Variants of a minibinder against an actinomycete amino acid transporter

The target was a protein from Actinomycetes annotated as an amino acid transporter, and the sequence used may be just one domain of it. Its binding site combined strands, the end of a helix and several neighbouring loops.

Target sequence: MPLQRTAEEQAEEDAFQALYGAWAPMSPTELARELAGFDRPWWVVGGWAIEAATGYRREHEDIDISILACDVAHLVSFWTDRWHVWNNVGGVLHPLGRRWPTVDEPESQLWIRAHATAPWVADMPLTPDRDGLWTNKRMPSHVAPVEDVTWVAPDGIRYLNPEIVMLYKAALKRPKDDPDFEATLSVLTDERRRWLADALREVAPDHHWIARL

Starting minibinder, 66 residues: MEVKGYEVEALELKRVGRNKTRVIFHFEDKKGKEHTSAVILEVTKNNNFNEAAKREIREKIKELLQ

A model of the two together, with the target as the first chain:
């Protein structure tokens, strides 16, 4: 997403948000409060995860958190009387619950709101899993315990490792992601830089970030 | 949400055009009969999604209970 929007880009975003109702995204701190006591792994991804790892501050239009796909039913049960959890697949939204108890689609994102007339407060892309282990949606052979691909900030919030965030963003090939990449490059260890370079060579061999690693 | 005195549950939201959203909804009438029906909302920057949904669902309920 761009750091600044043109008037045309803002109009398009406003129209998209209007199709399904308003958005009022939670901050990572607010979301951590709502997940207090949840006993399955969860972590922040996307732009907030880059800010946490690098200190590079910018405007964030939404919050992206993730859980393992196998844990969706636990989340729905945990929030039964608190939040409505909706499954979004390609712009078709269904409420999770008795009528739709599971998600089966790898592209599923969960949308969260307090009730039918409340704004949406979170977008939760699901992470594929194998036997309860985290798997990389860009590299299915990359399987690990969640704790090996995430880190915990001093505030107690768990974030996806920044090199993996950048691998996810690389598939989008958007110039607006370059500032996040530069900030990430400035804090990556040599080992994580090499990992990202190798991963990019495997999944996006022509990506312009490779020359910088 | 409450519409025309009924507790209405949304079952599906789907984009069906650039500015059009289909809402499938469910309610139980005063005789205990269950209804599942749909409305198509014209949603633009000039109208509120929730107000458009309530308006269209109200009219659909009137039609269903005639």
């Amino acid at each position: 997403m761009p750091l600044q929007r043109t008037a045309e880009e803002q109009a398009e975003e406003d129209a998209f948000q209007a199709l399904y109702g308003a958005w009022a995204p939670m901050s990572p701190t607010e979301l951590a409060r709502e997940l207090a006591g949840f006993d399955r792994p969860w972590w922040v991804v996307g732009g907030w995860a880059i800010e946490a790892a690098t200190g590079y501050r910018r405007e964030h239009e939404d919050i992206d958190i993730s859980i393992l796909a196998c844990d969706v039913a636990h989340l729905v049960s945990f929030w039964t009387d608190r939040w409505h959890v909706w499954n979004n697949v390609g712009g078709v939204l269904h409420p999770l619950g008795r009528r739709w108890p599971t998600v089966d689609e790898p592209e599923s994102q969960l949308w969260i709101r307090a009730h039918a007339t409340a704004p949406w407060v979170a977008d939760m892309p699901l992470t594929p899993d194998r036997d309860g282990l985290w798997t990389n949606k860009r590299m299915p052979s990359h399987v690990a315990p969640v704790e090996d691909v995430t880190w915990v900030a001093p505030d107690g919030i768990r974030y996806l490792n920044p090199e993996i965030v950048m691998l996810y963003k690389a598939a989008l090939k958007r110039p607006k992601d370059d500032p996040d990449f530069e900030a990430t490059l400035s804090v990556l260890t040599d080992e994580r830089r090499r990992w990202l370079a190798d991963a990019l060579r495997e999944v996006a061999p022509d990506h312009h970030w490779i020359a910088r690693l | 949400m409450e519409v025309k005195g009924y507790e209405v549950e949304a079952l599906e939201l789907k984009r069906v055009g650039r500015n059009k959203t289909r809402v499938i909804f469910h309610f139980e009438d005063k005789k205990g009969k269950e209804h599942t029906s749909a409305v198509i909302l014209e949603v633009t920057k000039n109208n509120n999604f929730n107000e458009a949904a309530k308006r269209e669902i109200r009219e659909k309920i009137k039609e269903l209970l005639q």

All structures and shifts in binding described here were computed, and none was measured. In the starting model, the binder's second strand lay along the target strand bearing Val92, Leu93 and His94, and also reached target Tyr20, Trp86, Arg99 and Trp100. The start of the binder's helix met target Leu19 to Gly21 and Thr117. Each candidate was made from the incumbent, the best design up to that point, and compared with it.

Changing binder Asn19 to Tyr gave a candidate that ranked far worse than the start. The asparagine sat in a loop and only grazed target Leu19, yet with tyrosine the binder could not be placed reliably on the target. So faint a contact did not explain so large a drop.

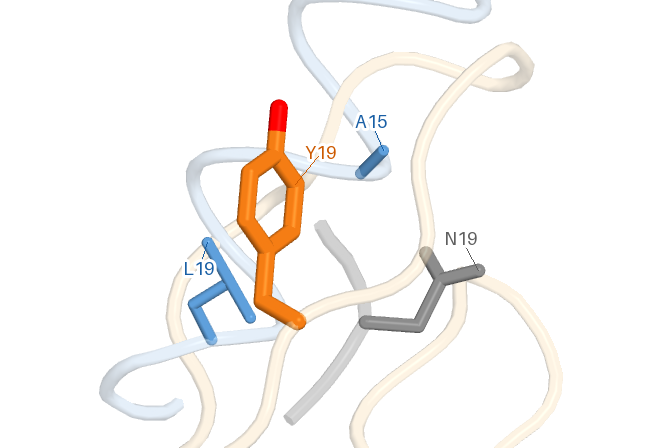
Binder Asn19 to Tyr is overlaid on the earlier pose near target Ala15 and Leu19, with the old side chain gray, the new one orange and target residues blue. Only one of the repeated predictions is pictured each time, with dashes for its possible hydrogen bonds; the text counts only contacts that most of the models share.

Binder Leu11 to Tyr also ranked far worse. From the second strand, the leucine had rested against target Arg99 and Trp100, whereas the tyrosine version had no dependable binding position. A long, rigid ring with a polar tip may have fitted poorly against that target loop.

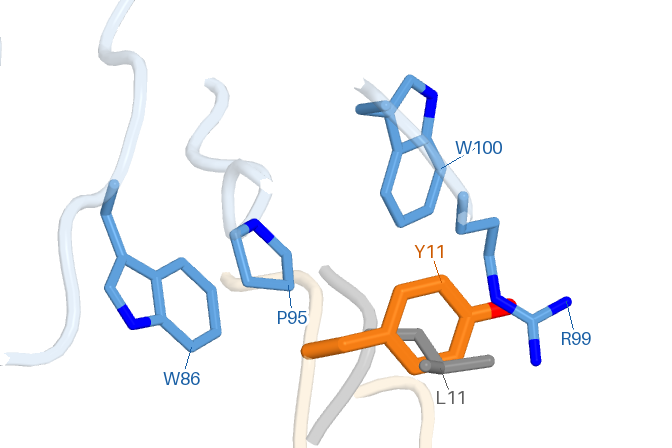
Binder Leu11 to Tyr is overlaid on the earlier pose beside target Trp86, Pro95, Arg99 and Trp100.

With binder Arg15 changed to Tyr, the design ranked much worse. This second-strand arginine had lain against target Leu19, and without it the arrangement of the complex became uncertain. The ring perhaps could not follow the path of the slender, flexible arginine.

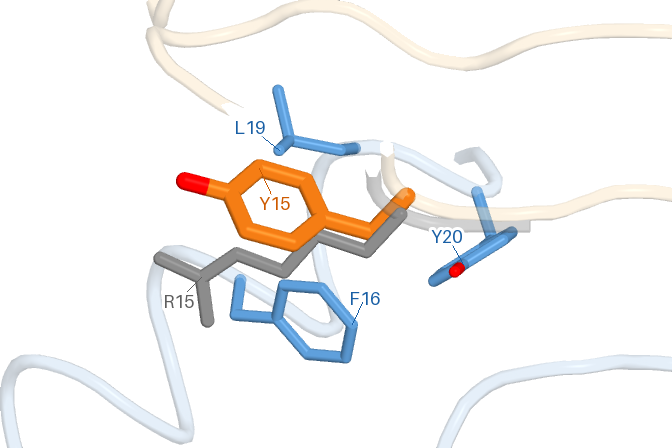
Binder Arg15 to Tyr is shown with target Phe16, Leu19 and Tyr20.

A candidate combining binder Glu12 to Arg with Asn19 to Tyr ranked far worse. Glu12, in the second strand, had touched target Val92 and His94 and hydrogen-bonded to the histidine, while Asn19 had brushed target Leu19. No trustworthy complex emerged for the pair. Reversing the charge could have disrupted the hydrogen bond, but Tyr19 alone had already caused a large drop, so the arginine's share was unknown.

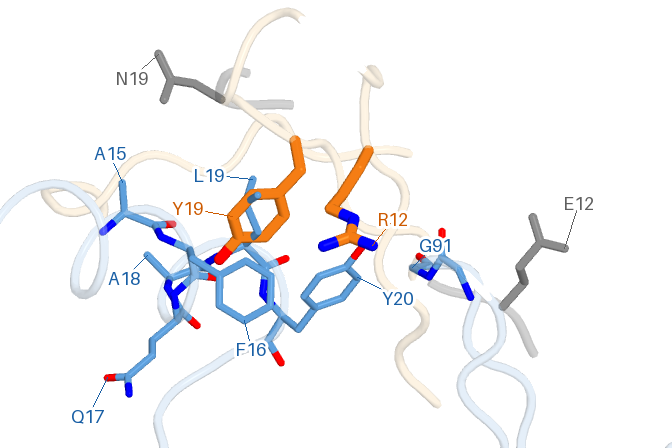
Binder Glu12 to Arg and Asn19 to Tyr are overlaid on the earlier pose with target Ala15 through Tyr20, Gly90 and Gly91.

Binder Glu12 to Thr together with Leu13 to Tyr likewise ranked far worse. Leu13 had nestled against target Tyr20, Trp86 and Leu93, its backbone hydrogen-bonded to that of Leu93. The altered strand found no convincing placement. Threonine may have been too short to keep the glutamate's bond to target His94, or tyrosine too large for the hydrophobic patch, but the effects could not be separated.

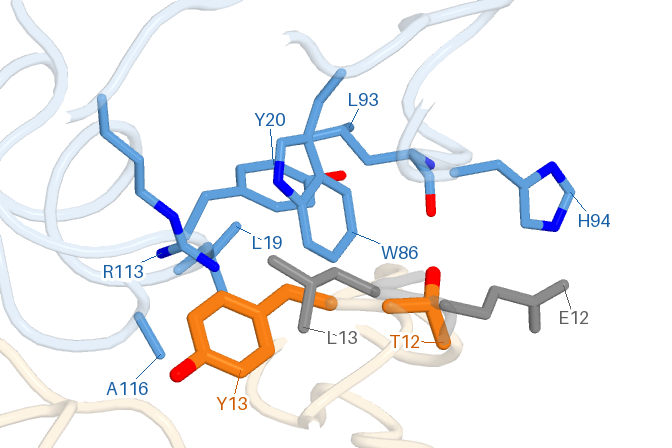
Binder Glu12 to Thr and Leu13 to Tyr are overlaid on the earlier pose near target Tyr20, Trp86, Leu93 and His94.

The candidate with binder Lys14 changed to Leu ranked much worse. The lysine, also in the second strand, had leaned on target Val92. Although leucine would ordinarily suit a valine neighbour, the model no longer settled on a binding position. The spot may have needed an unbranched chain or a charged tip.

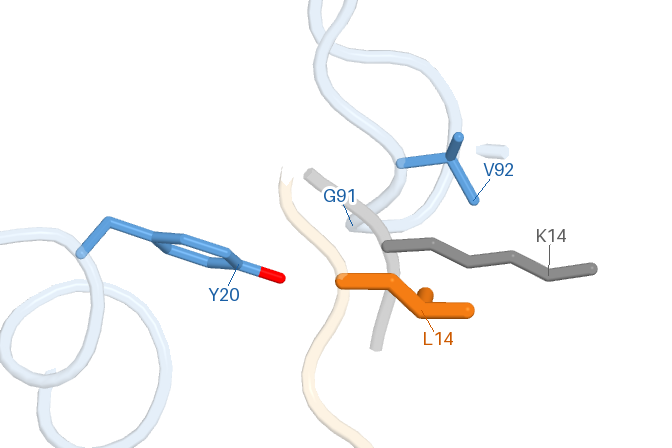
Binder Lys14 to Leu appears beside target Tyr20, Gly91 and Val92.

Binder Arg15 to Met ranked far worse as well. The arginine's contact with target Leu19 gave way to an uncertain complex. Methionine is flexible and unbranched, so ring bulk alone could not account for both replacements here. Since methionine and tyrosine are both neutral, arginine's charged, hydrogen-bonding end probably mattered.

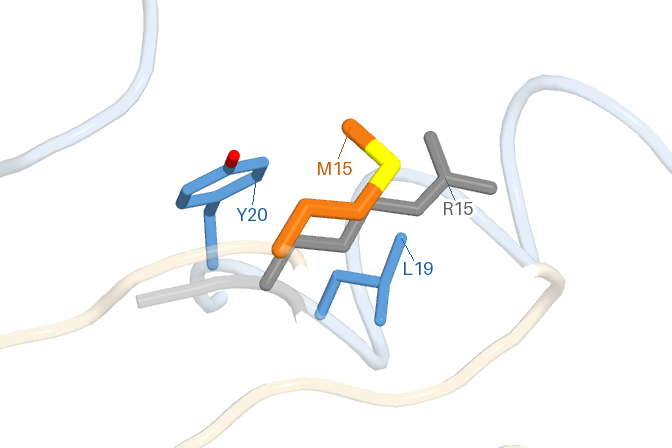
Binder Arg15 to Met is drawn with target Leu19 and Tyr20.

When binder Asn50 was changed to Thr, the candidate ranked far worse. Near the start of the helix, the asparagine had touched target Thr117 and hydrogen-bonded to its backbone, but no reliable contacts could be assigned to the replacement. Threonine branches close to the backbone, which may have strained the helix or crowded the target loop.

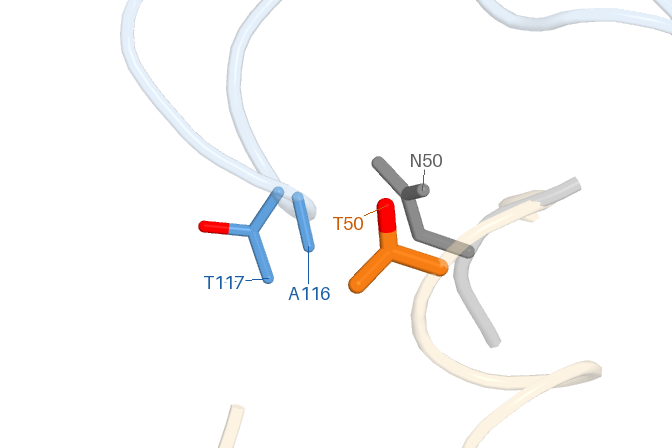
Binder Asn50 to Thr is shown next to target Ala116 and Thr117.

Binder Asn50 to Ala ranked better, and this candidate replaced the start as the incumbent. Alanine stayed against target Thr117 while giving up the hydrogen bond, which was evidently dispensable. Alanine favors a helix much more than asparagine or threonine does, a plausible reason for the gain.

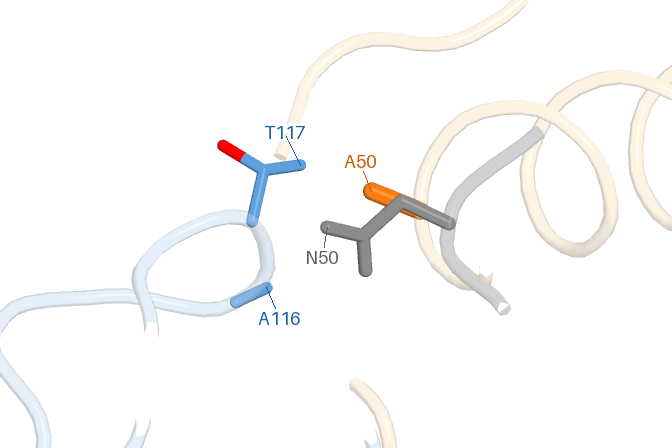
Binder Asn50 to Ala is shown next to target Ala116 and Thr117.

On the Ala50 incumbent, binder His26 to Tyr ranked about the same and was not kept. Either ring at this third-strand position merely skimmed target Arg99, so the larger one added little to the interface.

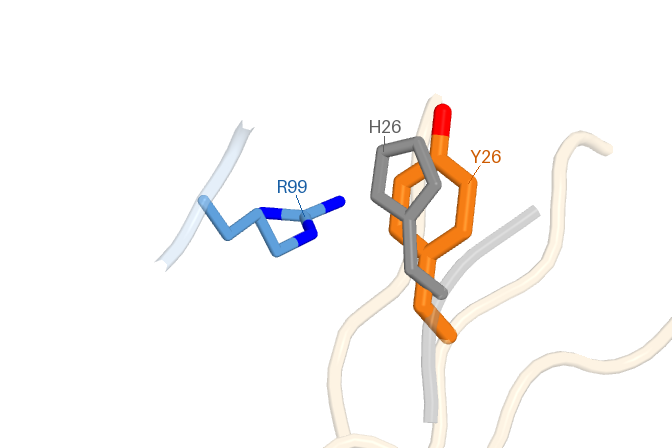
Binder His26 to Tyr appears with target Arg99.

Changing binder Leu13 to Phe made the design rank far worse. Leucine had fitted among target Tyr20, Trp86 and Leu93, while phenylalanine left the binder without a credible docking position. Both are hydrophobic, so size and shape were the likelier problem, consistent with the earlier candidate that included Tyr13.

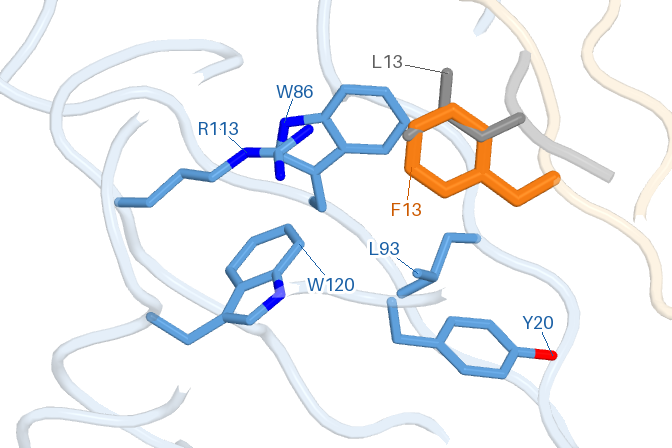
Binder Leu13 to Phe is drawn among target Tyr20, Trp86, Leu93, Arg113 and Trp120.

Binder Met1 to Trp ranked much worse than the incumbent. Both side chains, on the first strand, lay against target Ala116, and binder Thr21 even gained a contact with target Tyr20. The contacts left this drop unexplained.

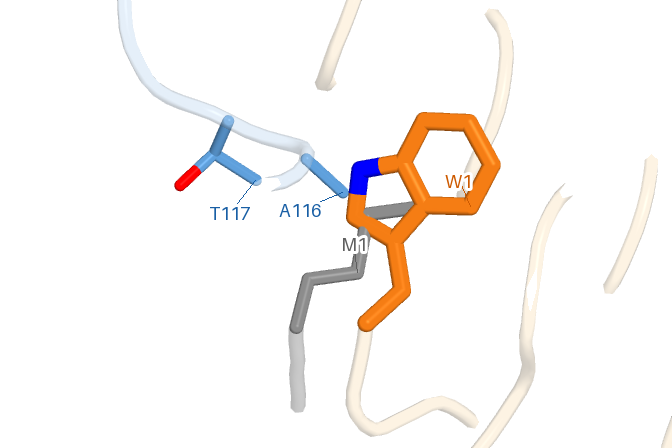
Binder Met1 to Trp is shown beside target Ala116 and Thr117.

With binder Asn48 changed to Pro, the candidate ranked far better and became the incumbent, carrying both Pro48 and Ala50. Neither residue at this loop position made lasting contact with the target. Elsewhere, binder Thr21 came to rest against target Leu19 and Tyr20, while binder Phe49 lost touch with Leu19. Proline restricts the backbone, so it may have acted indirectly by steadying the loop just ahead of the helix.

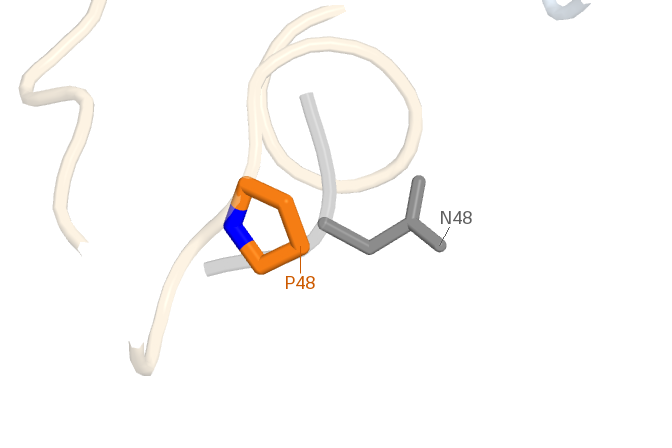
Binder Asn48 to Pro is shown with no target residue near enough to draw.

Binder Leu11 to Val ranked worse. Leucine had reached both target Arg99 and Trp100, but the shorter valine reached only Arg99, and binder Thr21 no longer packed against target Leu19. Taken with the tyrosine result, this suggested that the position needed enough length to meet the tryptophan without the bulk of a ring.

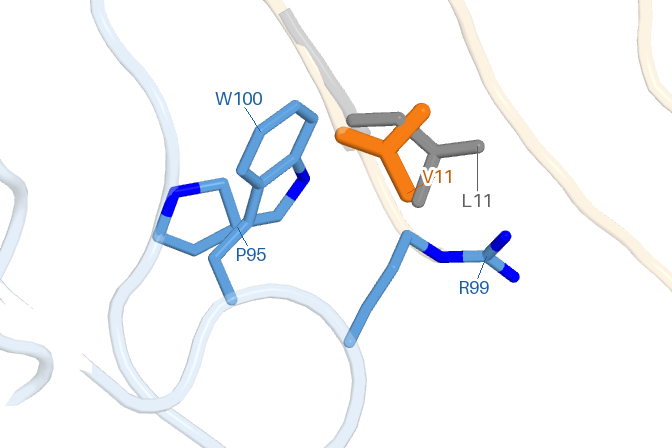
Binder Leu11 to Val appears with target Pro95, Arg99 and Trp100.

Binder His26 to Tyr, now made with Pro48 present, again left the ranking essentially unchanged. The histidine had no persistent target contact in this design, and tyrosine only brushed target Arg99, apparently too lightly to matter. His26 stayed.

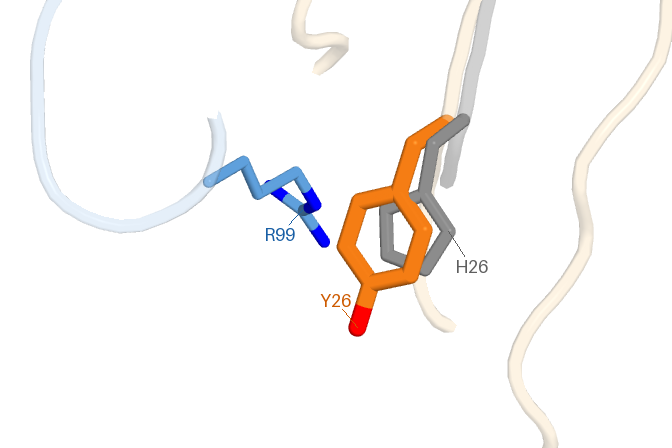
Binder His26 to Tyr is drawn near target Arg99.

Pairing binder Ala10 to Leu with Glu42 to Asn produced a candidate that ranked better, and both changes passed into the incumbent. On the second strand, leucine kept alanine's contact with target Trp86 and extended to target Ala116. Position 42, on the fourth strand, did not consistently meet the target before or after, and binder Thr21 lost its packing against target Leu19. Wider hydrophobic coverage by Leu10 was a reasonable explanation, but neither change was tested alone, so neither could be given the credit.

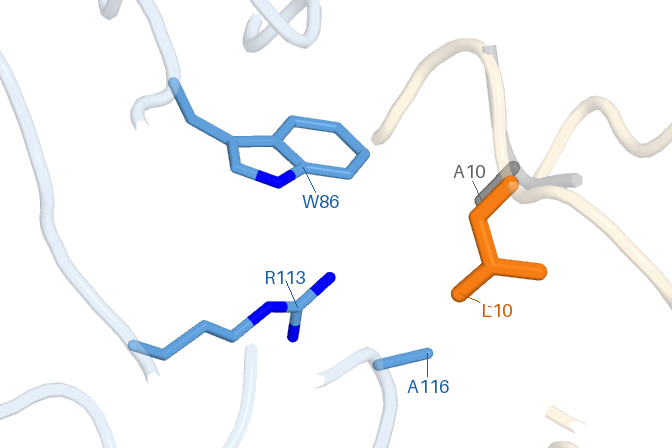
Binder Ala10 to Leu is shown with target Trp86, Arg113 and Ala116.

Binder Ala50 to Glu ranked about level with the incumbent, so alanine was retained. Glutamate preserved the contact with target Thr117 and added a hydrogen bond to the backbone of target Ala22, without evident benefit. Like alanine, glutamate is comfortable early in a helix, which fitted the idea that helix preference counted for more here than hydrogen bonding.

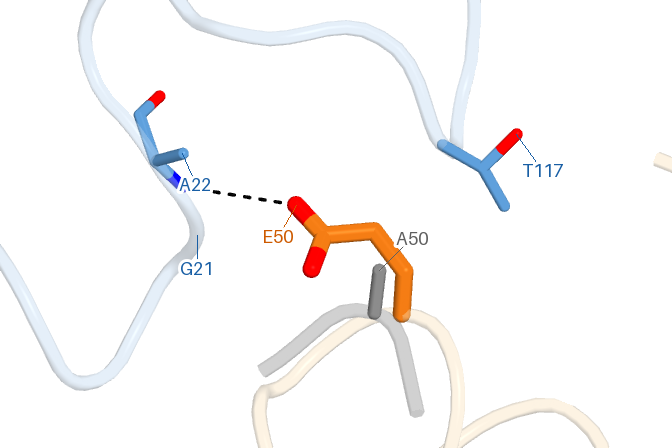
Binder Ala50 to Glu appears beside target Gly21, Ala22 and Thr117.

The best design overall carried Ala10 to Leu, Glu42 to Asn, Asn48 to Pro and Asn50 to Ala. It ranked far better than the start, and its interface was predicted with confidence.

Final sequence: MEVKGYEVELLELKRVGRNKTRVIFHFEDKKGKEHTSAVILNVTKNNPFAEAAKREIREKIKELLQ

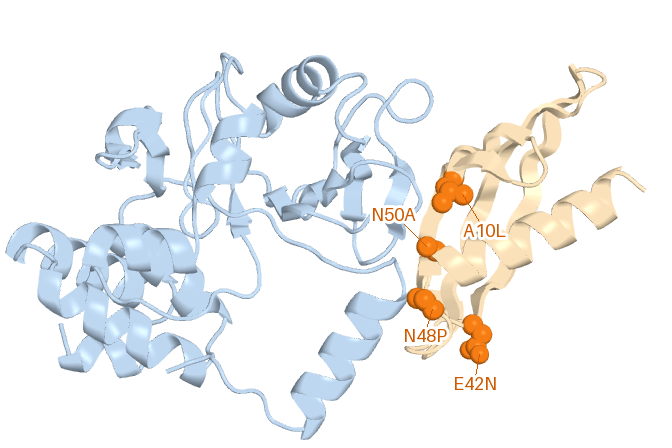
The whole final complex is shown with the target pale blue, the binder pale orange and the side chains that differ from the start as orange spheres.

Against this target, the predictions favored an interface carried by the binder's second strand. Leu13 sat at its centre, against target Tyr20, Trp86 and Leu93 and joined to Leu93 backbone to backbone. Leu11 spanned target Arg99 and Trp100, and Leu10, introduced alongside Asn42, covered target Trp86 and Ala116. Long, charged side chains completed the strand: Glu12 bonded to target His94, Lys14 lay on target Val92, and Arg15 met target Leu19. The final model also had salt bridges from binder Glu9 to target Arg99 and from binder Lys45 to target Asp14, with binder Thr21 and Phe49 against target Tyr20, though none of these positions was varied.

Around the start of the binder's helix, the predictions favored proline at 48 and a helix-friendly residue, alanine or glutamate, at 50 facing target Thr117. The binder changes to avoid were aromatic rings in place of Leu11 or Leu13, a shorter side chain at 11, hydrophobic replacements for Lys14 or Arg15, threonine at 50, tryptophan at 1 and tyrosine at 19.